# Fitting a minibinder to a cupredoxin domain

How does a protein grip a patch of loops rich in acidic side chains, which water already solvates well? This is the problem facing a 79-residue minibinder against a cupredoxin domain-containing protein from a Geodermatophilaceae bacterium. All structures and effects here come from computation, not experiment.

Target: MLVGCGGGGGEDTGGDDGEAAGTITIADFAYGEPLTVAPEALIRVVNEDSASHDVDATDGTSFNTDLLGQGEELTFNAPSEEGTYDFTCSEHPQMSGQLIVAA

Starting binder: DNYYYHLYLKISKIIRRFMLQLVEGKSDKLRIIVEDFLDFQLKNYKKYKKENGGKISKKYVIYFLIFNIIFISIIILLL

Backbone model:
């Protein structure tokens, strides 16, 4: 009954256990340098901007998160397939970042 | 996980971008009305989601769509 579905949905859970393999910190309308993580690794996202932001894979399916207001956090799982995944903000398409999945 | 959560995410992001584009370059009053509405909706969505254990019901998605269709219709009449 505690089996979660696979997939890239992000949850605004706040106060994660600290098991994240990496953190995407959103500031100044930017995602920072590409993060490299293992397949299915837990990733934390922190929004420091006053504007709302999310993390949406440009392929439309690999991961899509809730919008985060200022100071909000969430976690999501990296894809199971190795590769480089471009992502953007749904409200600010000029923002771009990369997630690298490699074992 | 929750089918309606993922449906909500996709639909809400499309609607939010559409509304912002709809009032781009229009009067400041109309733009502020839309921005305030979207901010209010995001805050209410977060509260609802937190109170419901992170899950989104089918009913919530239906009412969200109806309410936004009505709001969009009103905004279009005011353009």
């Amino acid at each position: 009954m505690l089996v979660g579905c696979g997939g890239g949905g992000g949850e605004d859970t706040g106060g994660d256990d600290g098991e994240a393999a990496g953190t995407i910190t959103i500031a100044d309308f930017a995602y920072g340098e590409p993060l490299t993580v293992a397949p299915e690794a837990l990733i934390r996202v922190v929004n420091e901007d006053s504007a709302s932001h999310d993390v949406d894979a440009t392929d439309g399916t690999s991961f899509n998160t809730d919008l985060l207001g200022q100071g909000e956090e969430l976690t999501f799982n990296a894809p199971s397939e190795e590769g480089t995944y471009d992502f953007t903000c749904s409200e600010h398409p000029q923002m771009s970042g990369q997630l690298i999945v490699a074992a | 996980d929750n089918y309606y959560y993922h449906l909500y995410l996709k639909i809400s992001k499309i609607i939010r971008r559409f509304m912002l584009q709809l009032v781009e370059g229009k009067s400041d009053k109309l733009r502020i009305i839309v921005e305030d509405f979207l901010d209010f909706q995001l805050k209410n969505y977060k509260k609802y989601k937190k109170e419901n254990g992170g899950k989104i019901s089918k009913k919530y998605v239906i009412y969200f769509l109806i309410f936004n269709i009505i709001f969009i219709s009103i905004i279009i009449l005011l353009l």

Each mutant is compared with the parent, the best binder so far.

## R to K at position 16, Y to F at position 45

Problem: R16, in helix 1, touches target L67 and salt-bridges E91. Y45, in helix 2, packs against and hydrogen-bonds to target D66. Do these mutations reduce affinity?

Solution: Yes, predicted affinity falls sharply. No reliable pose emerges, and neither mutation can be blamed alone.

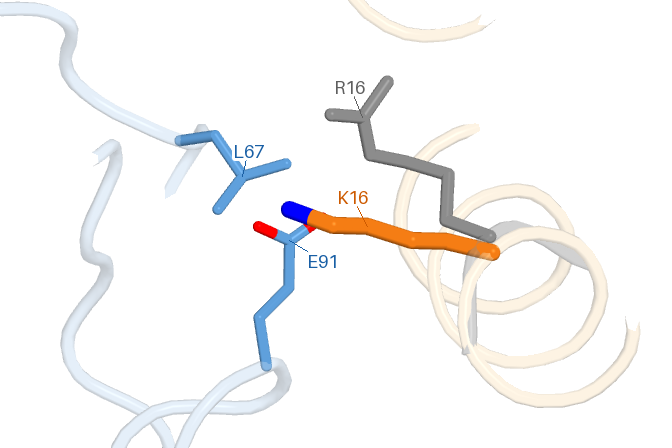
R to K at position 16, overlaid on the parent's pose, with the old side chain gray, the new orange, and target L67 and E91 blue. Here and below, any dashes link polar atoms that lie close in one sampled model; the description keeps to bonds found in a majority of the models.

## L to Y at position 9

Problem: L9, in helix 1, rests against target T65 and D66. Could tyrosine give a tighter hold?

Solution: No, the modelled hold is much looser. Tyrosine reaches target N64 and hydrogen-bonds to T65's backbone, but binder Y5 stops packing against target D66, perhaps through crowding.

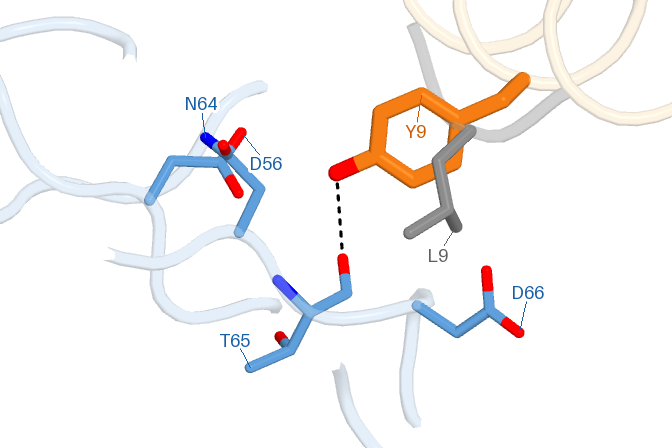
L to Y at position 9, with target N64, T65 and D66.

## Y to L at position 5, L to V at position 42

Problem: Y5, in helix 1, touches target D66 and hydrogen-bonds to G10's backbone. L42, in helix 2, meets target L67. How do these mutations affect the bound state?

Solution: It is predicted to be greatly destabilised, with no dependable pose. Either smaller side chain might fall short of its partner.

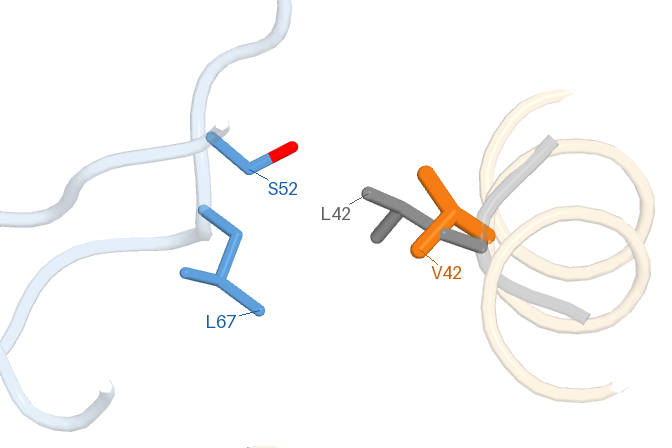
L to V at position 42, overlaid on the parent's pose, with target S52 and L67.

## L to I at position 42

Problem: L42 lies against target L67. Does its isomer hurt binding?

Solution: Yes, predicted binding suffers. Isoleucine only grazes that leucine, and binder Y5, K13 and R17 lose packing. Branching nearer the backbone probably spoils the fit.

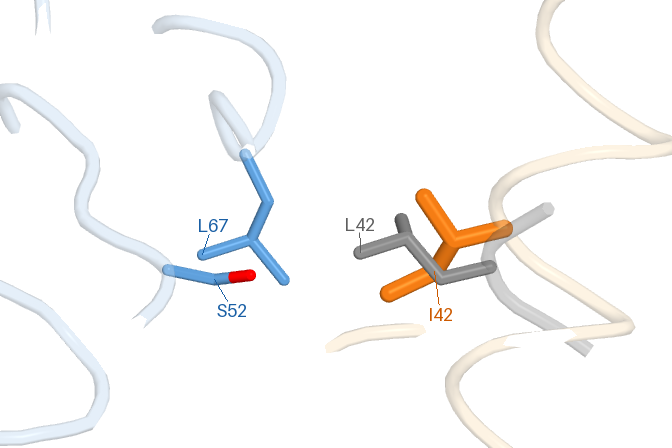
L to I at position 42, with target S52 and L67.

## R to Q at position 17

Problem: R17, in helix 1, touches target P93 and hydrogen-bonds to S90's backbone. Does glutamine reduce affinity?

Solution: Yes, computed affinity decreases. The hydrogen bond survives, but the proline contact goes, as does binder K13's packing against target S90. Arginine's reach seems useful.

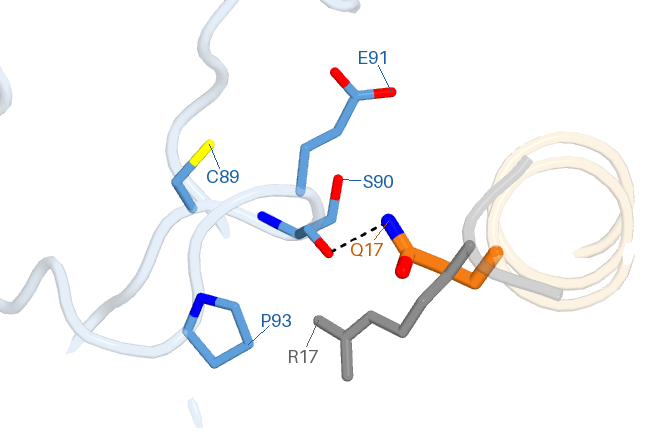
R to Q at position 17, with target S90 and P93.

## Y to R at position 5

Problem: Y5 contacts target G10 and D66. Could arginine tighten the hold?

Solution: No, the predicted hold loosens. Arginine salt-bridges target D66, but tyrosine's contacts disappear and binder L9 leaves target T65. Charge apparently cannot replace the ring and hydroxyl.

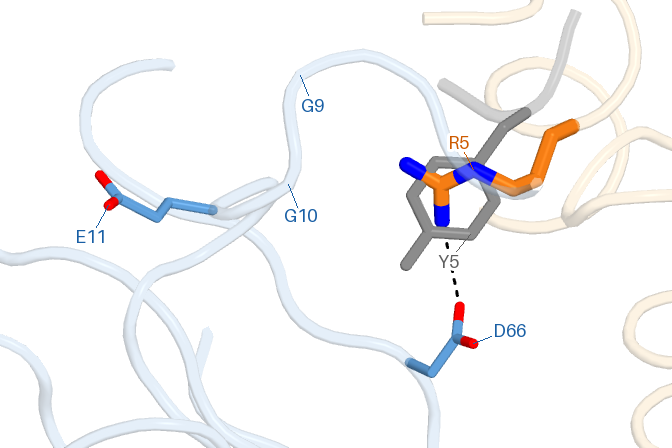
Y to R at position 5, with target G10 and D66.

## K to N at position 49

Problem: K49, in helix 2, salt-bridges target D66. What does asparagine do to the bound state?

Solution: The modelled bound state is stabilised, and this mutant becomes the parent. Asparagine makes no lasting contact, but binder Y5 and R16 gain hydrogen bonds to target D66 and S52, respectively. These may outweigh what binder L9 loses with target T65, and binder R17 with target S90.

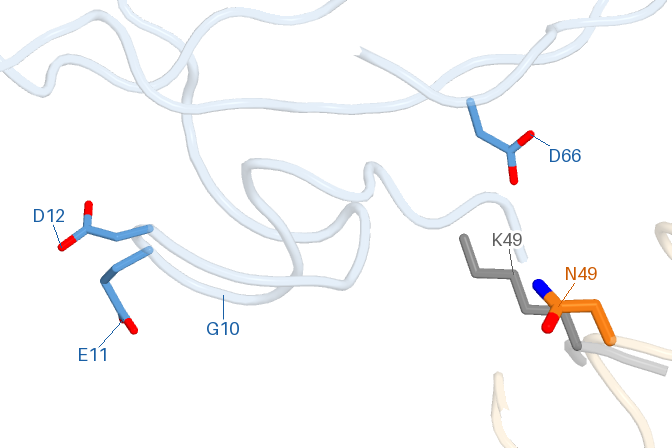
K to N at position 49, with target D12 and D66.

## Y to L at position 5

Problem: Y5 now hydrogen-bonds to target D66. Does leucine hurt binding?

Solution: Yes, predicted binding suffers badly. Leucine finds no stable partner, probably because it lacks tyrosine's reach and polar tip. Binder L9 also leaves target D66, although binder K13 gains target L67.

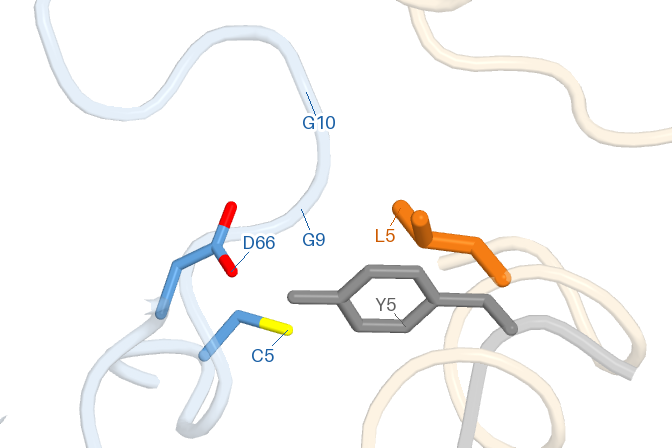
Y to L at position 5, with target G10 and D66.

## R to Q at position 17

Problem: In this parent, R17 only rests against target P93. Does glutamine reduce affinity here?

Solution: Yes, predicted affinity drops steeply. Glutamine instead touches target S90 and hydrogen-bonds to its backbone, while binder Y5 loses its bond to target D66. The new contacts seem poor compensation.

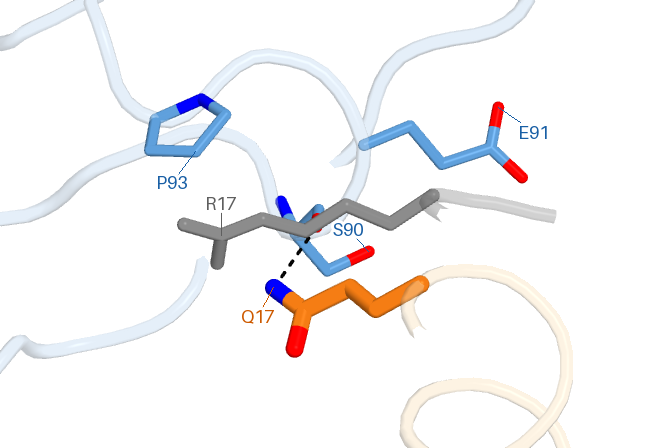
R to Q at position 17, with target S90, E91 and P93.

## I to L at position 11

Problem: I11, in helix 1, has no persistent target contact. Could leucine give a tighter hold?

Solution: Yes, the computed hold is tighter, and the mutation is kept. Leucine has no target partner either, so contacts do not explain the gain.

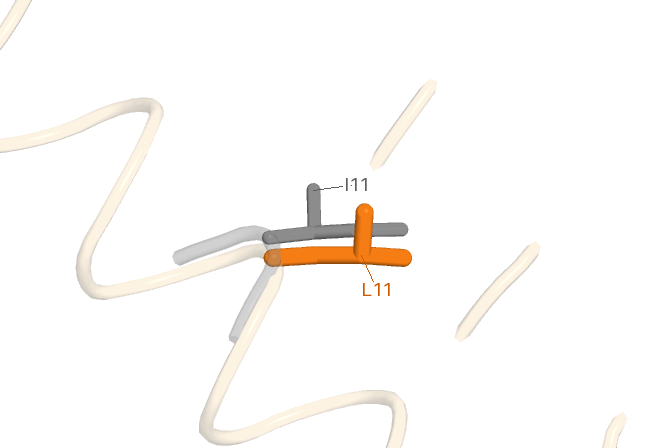
I to L at position 11, with no target residue close enough to draw.

## N to D at position 2, Q to E at position 41

Problem: Neither N2, in a loop, nor Q41, in helix 2, steadily touches the target. How would you characterise the bound state with acids here?

Solution: It is predicted to be stabilised, and both mutations carry forward. Neither acid engages the target, leaving the cause, and each one's share, unknown.

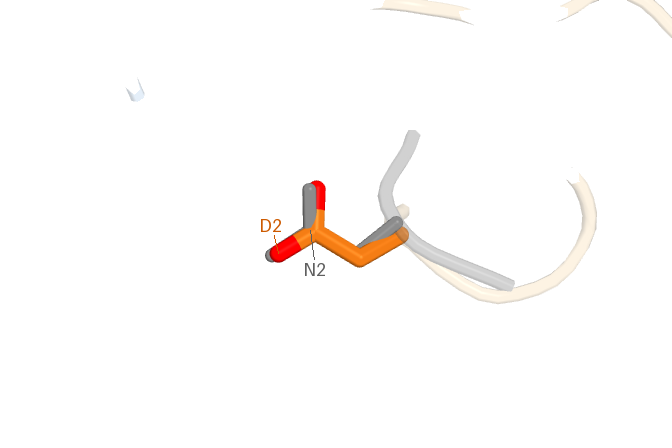
N to D at position 2, with the old binder overlaid on the new pose and no target residue nearby.

## R to Q at position 17

Problem: R17 still leans on target P93. Does glutamine hurt binding in the updated parent?

Solution: Yes, predicted binding is far weaker. No trustworthy pose results, though losing the proline contact is again a plausible cause.

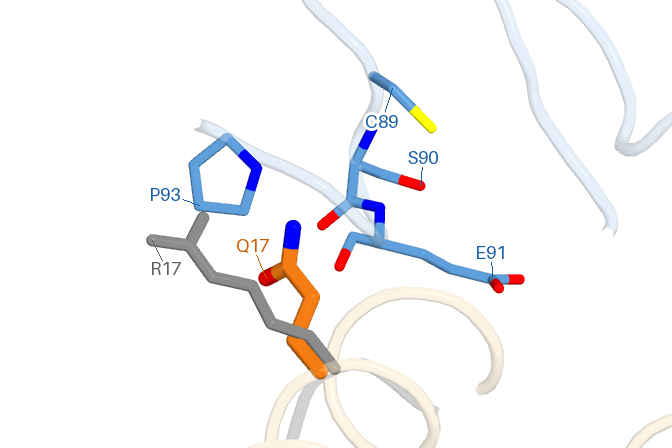
R to Q at position 17, overlaid on the parent's pose, with target S90 and P93.

## L to N at position 9, Y to M at position 45

Problem: L9 and Y45 both press against target D66, with Y45 adding a hydrogen bond. Do these mutations reduce affinity?

Solution: Yes, computed affinity falls greatly. The binder shifts, asparagine merely brushes target D66, and methionine finds no steady partner. Loosening the grip on this aspartate is the likely cost.

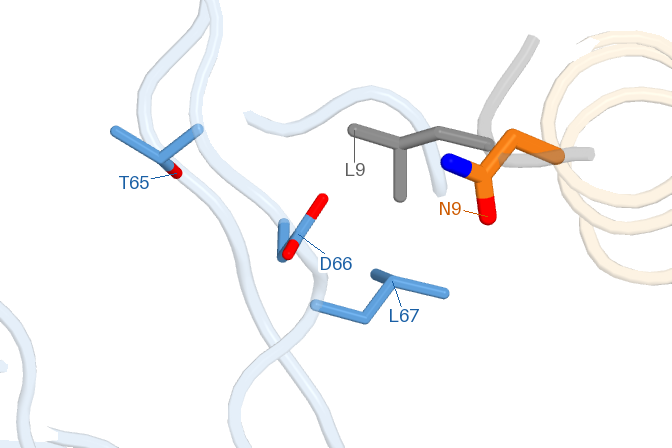
L to N at position 9, with target T65, D66 and L67.

## K to L at position 46

Problem: K46, in helix 2, packs against and salt-bridges target E72, and hydrogen-bonds to L67's backbone. Could leucine tighten the hold?

Solution: No, a far looser hold is predicted, without a convincing pose. Leucine can make neither polar interaction, which probably accounts for the loss.

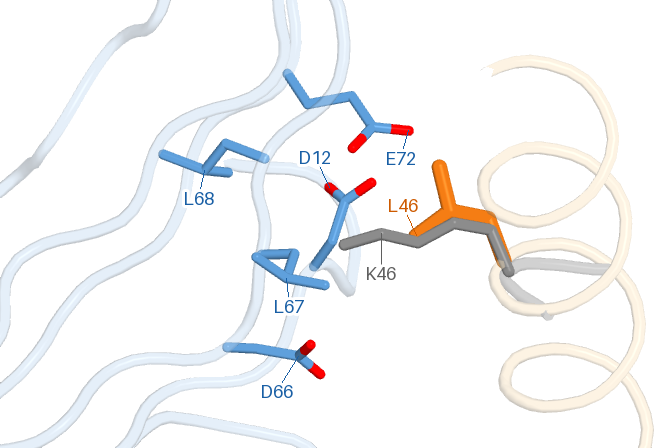
K to L at position 46, overlaid on the parent's pose, with target L67 and E72.

## L to R at position 9

Problem: L9 sits against target D66. How does arginine affect the bound state?

Solution: The modelled complex is strongly destabilised. Arginine salt-bridges target D66 and hydrogen-bonds to N64 and T65, but the pose moves. Binder Y5 loses target D66, and binder K13 stops packing against target D54. The new bonds seem to displace a better arrangement.

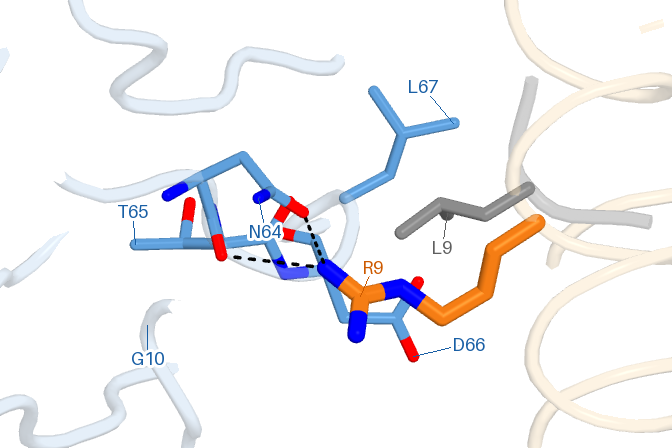
L to R at position 9, with target N64, T65 and D66.

## L to K at position 9, Y to R at position 45

Problem: L9 and Y45 both contact target D66. Do two positive charges here hurt binding?

Solution: Yes, predicted binding suffers greatly. Arginine salt-bridges target D66, but lysine only skims N64, T65 and D66. The binder shifts, and its Y5 and K13 lose packing, again suggesting that charge cannot substitute for fit.

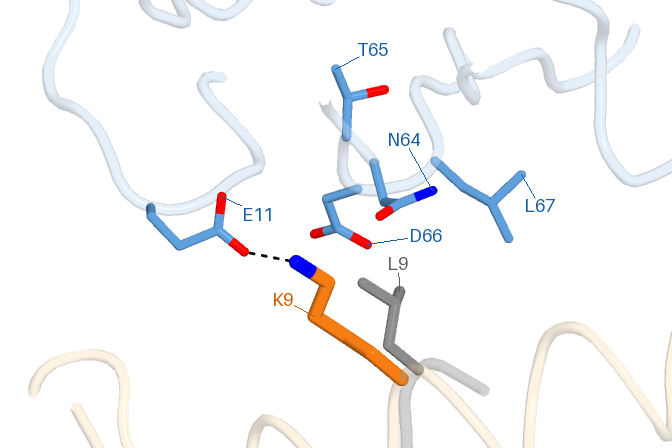
L to K at position 9, with target N64, T65 and D66.

## L to V at position 9, L to N at position 20

Problem: L9 touches target D66, while binder L20, in helix 1, touches target E91. Do these mutations reduce affinity?

Solution: Yes, expected affinity falls sharply, and the pose is uncertain. Lost packing at either position could be responsible.

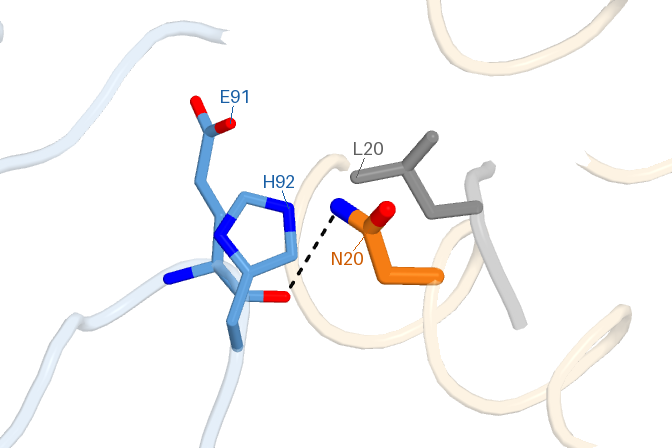
L to N at position 20, with target E91 and H92.

## What this target wants

The best design carries N to D at position 2, I to L at position 11, Q to E at position 41 and K to N at position 49. It has a confidently modelled interface and is predicted to bind far better than the start, although none of these new residues steadily touches the target.

Final binder: DDYYYHLYLKLSKIIRRFMLQLVEGKSDKLRIIVEDFLDFELKNYKKYNKENGGKISKKYVIYFLIFNIIFISIIILLL

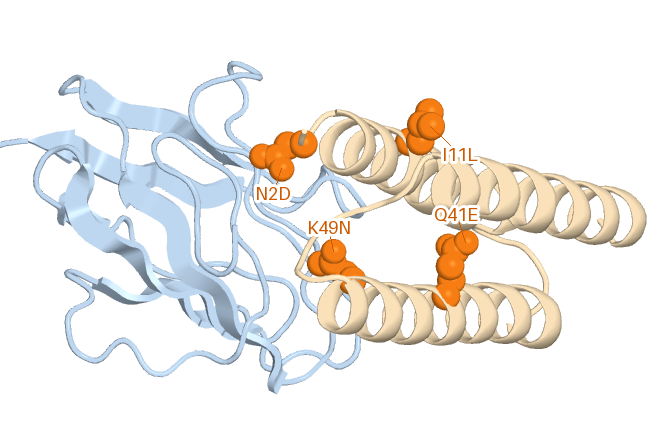
The final complex, with the target pale blue, the binder pale orange and side chains that differ from the start as orange spheres.

The predictions favor uncharged side chains around target D66: hydrogen-bonding tyrosines at binder positions 5 and 45, and leucine at 9. Positive charge sits elsewhere, with binder K13 pairing with target D54 and D56, binder R16 with target E91, and binder K46 with target E72. Packing completes the interface, as binder R17, L20 and L42 meet target P93, E91 and L67, respectively. The evidence is thinner for binder K13, which is never mutated, and for R16, L20 and Y45, which change only in pairs.

The predictions disfavor positive charges aimed at target D66, glutamine at binder position 17, beta-branched residues at 42, leucine at 5 or 46, and every tested replacement of the leucine at 9. On this acidic surface, they reward preserving the fit of neighbouring side chains over adding another salt bridge.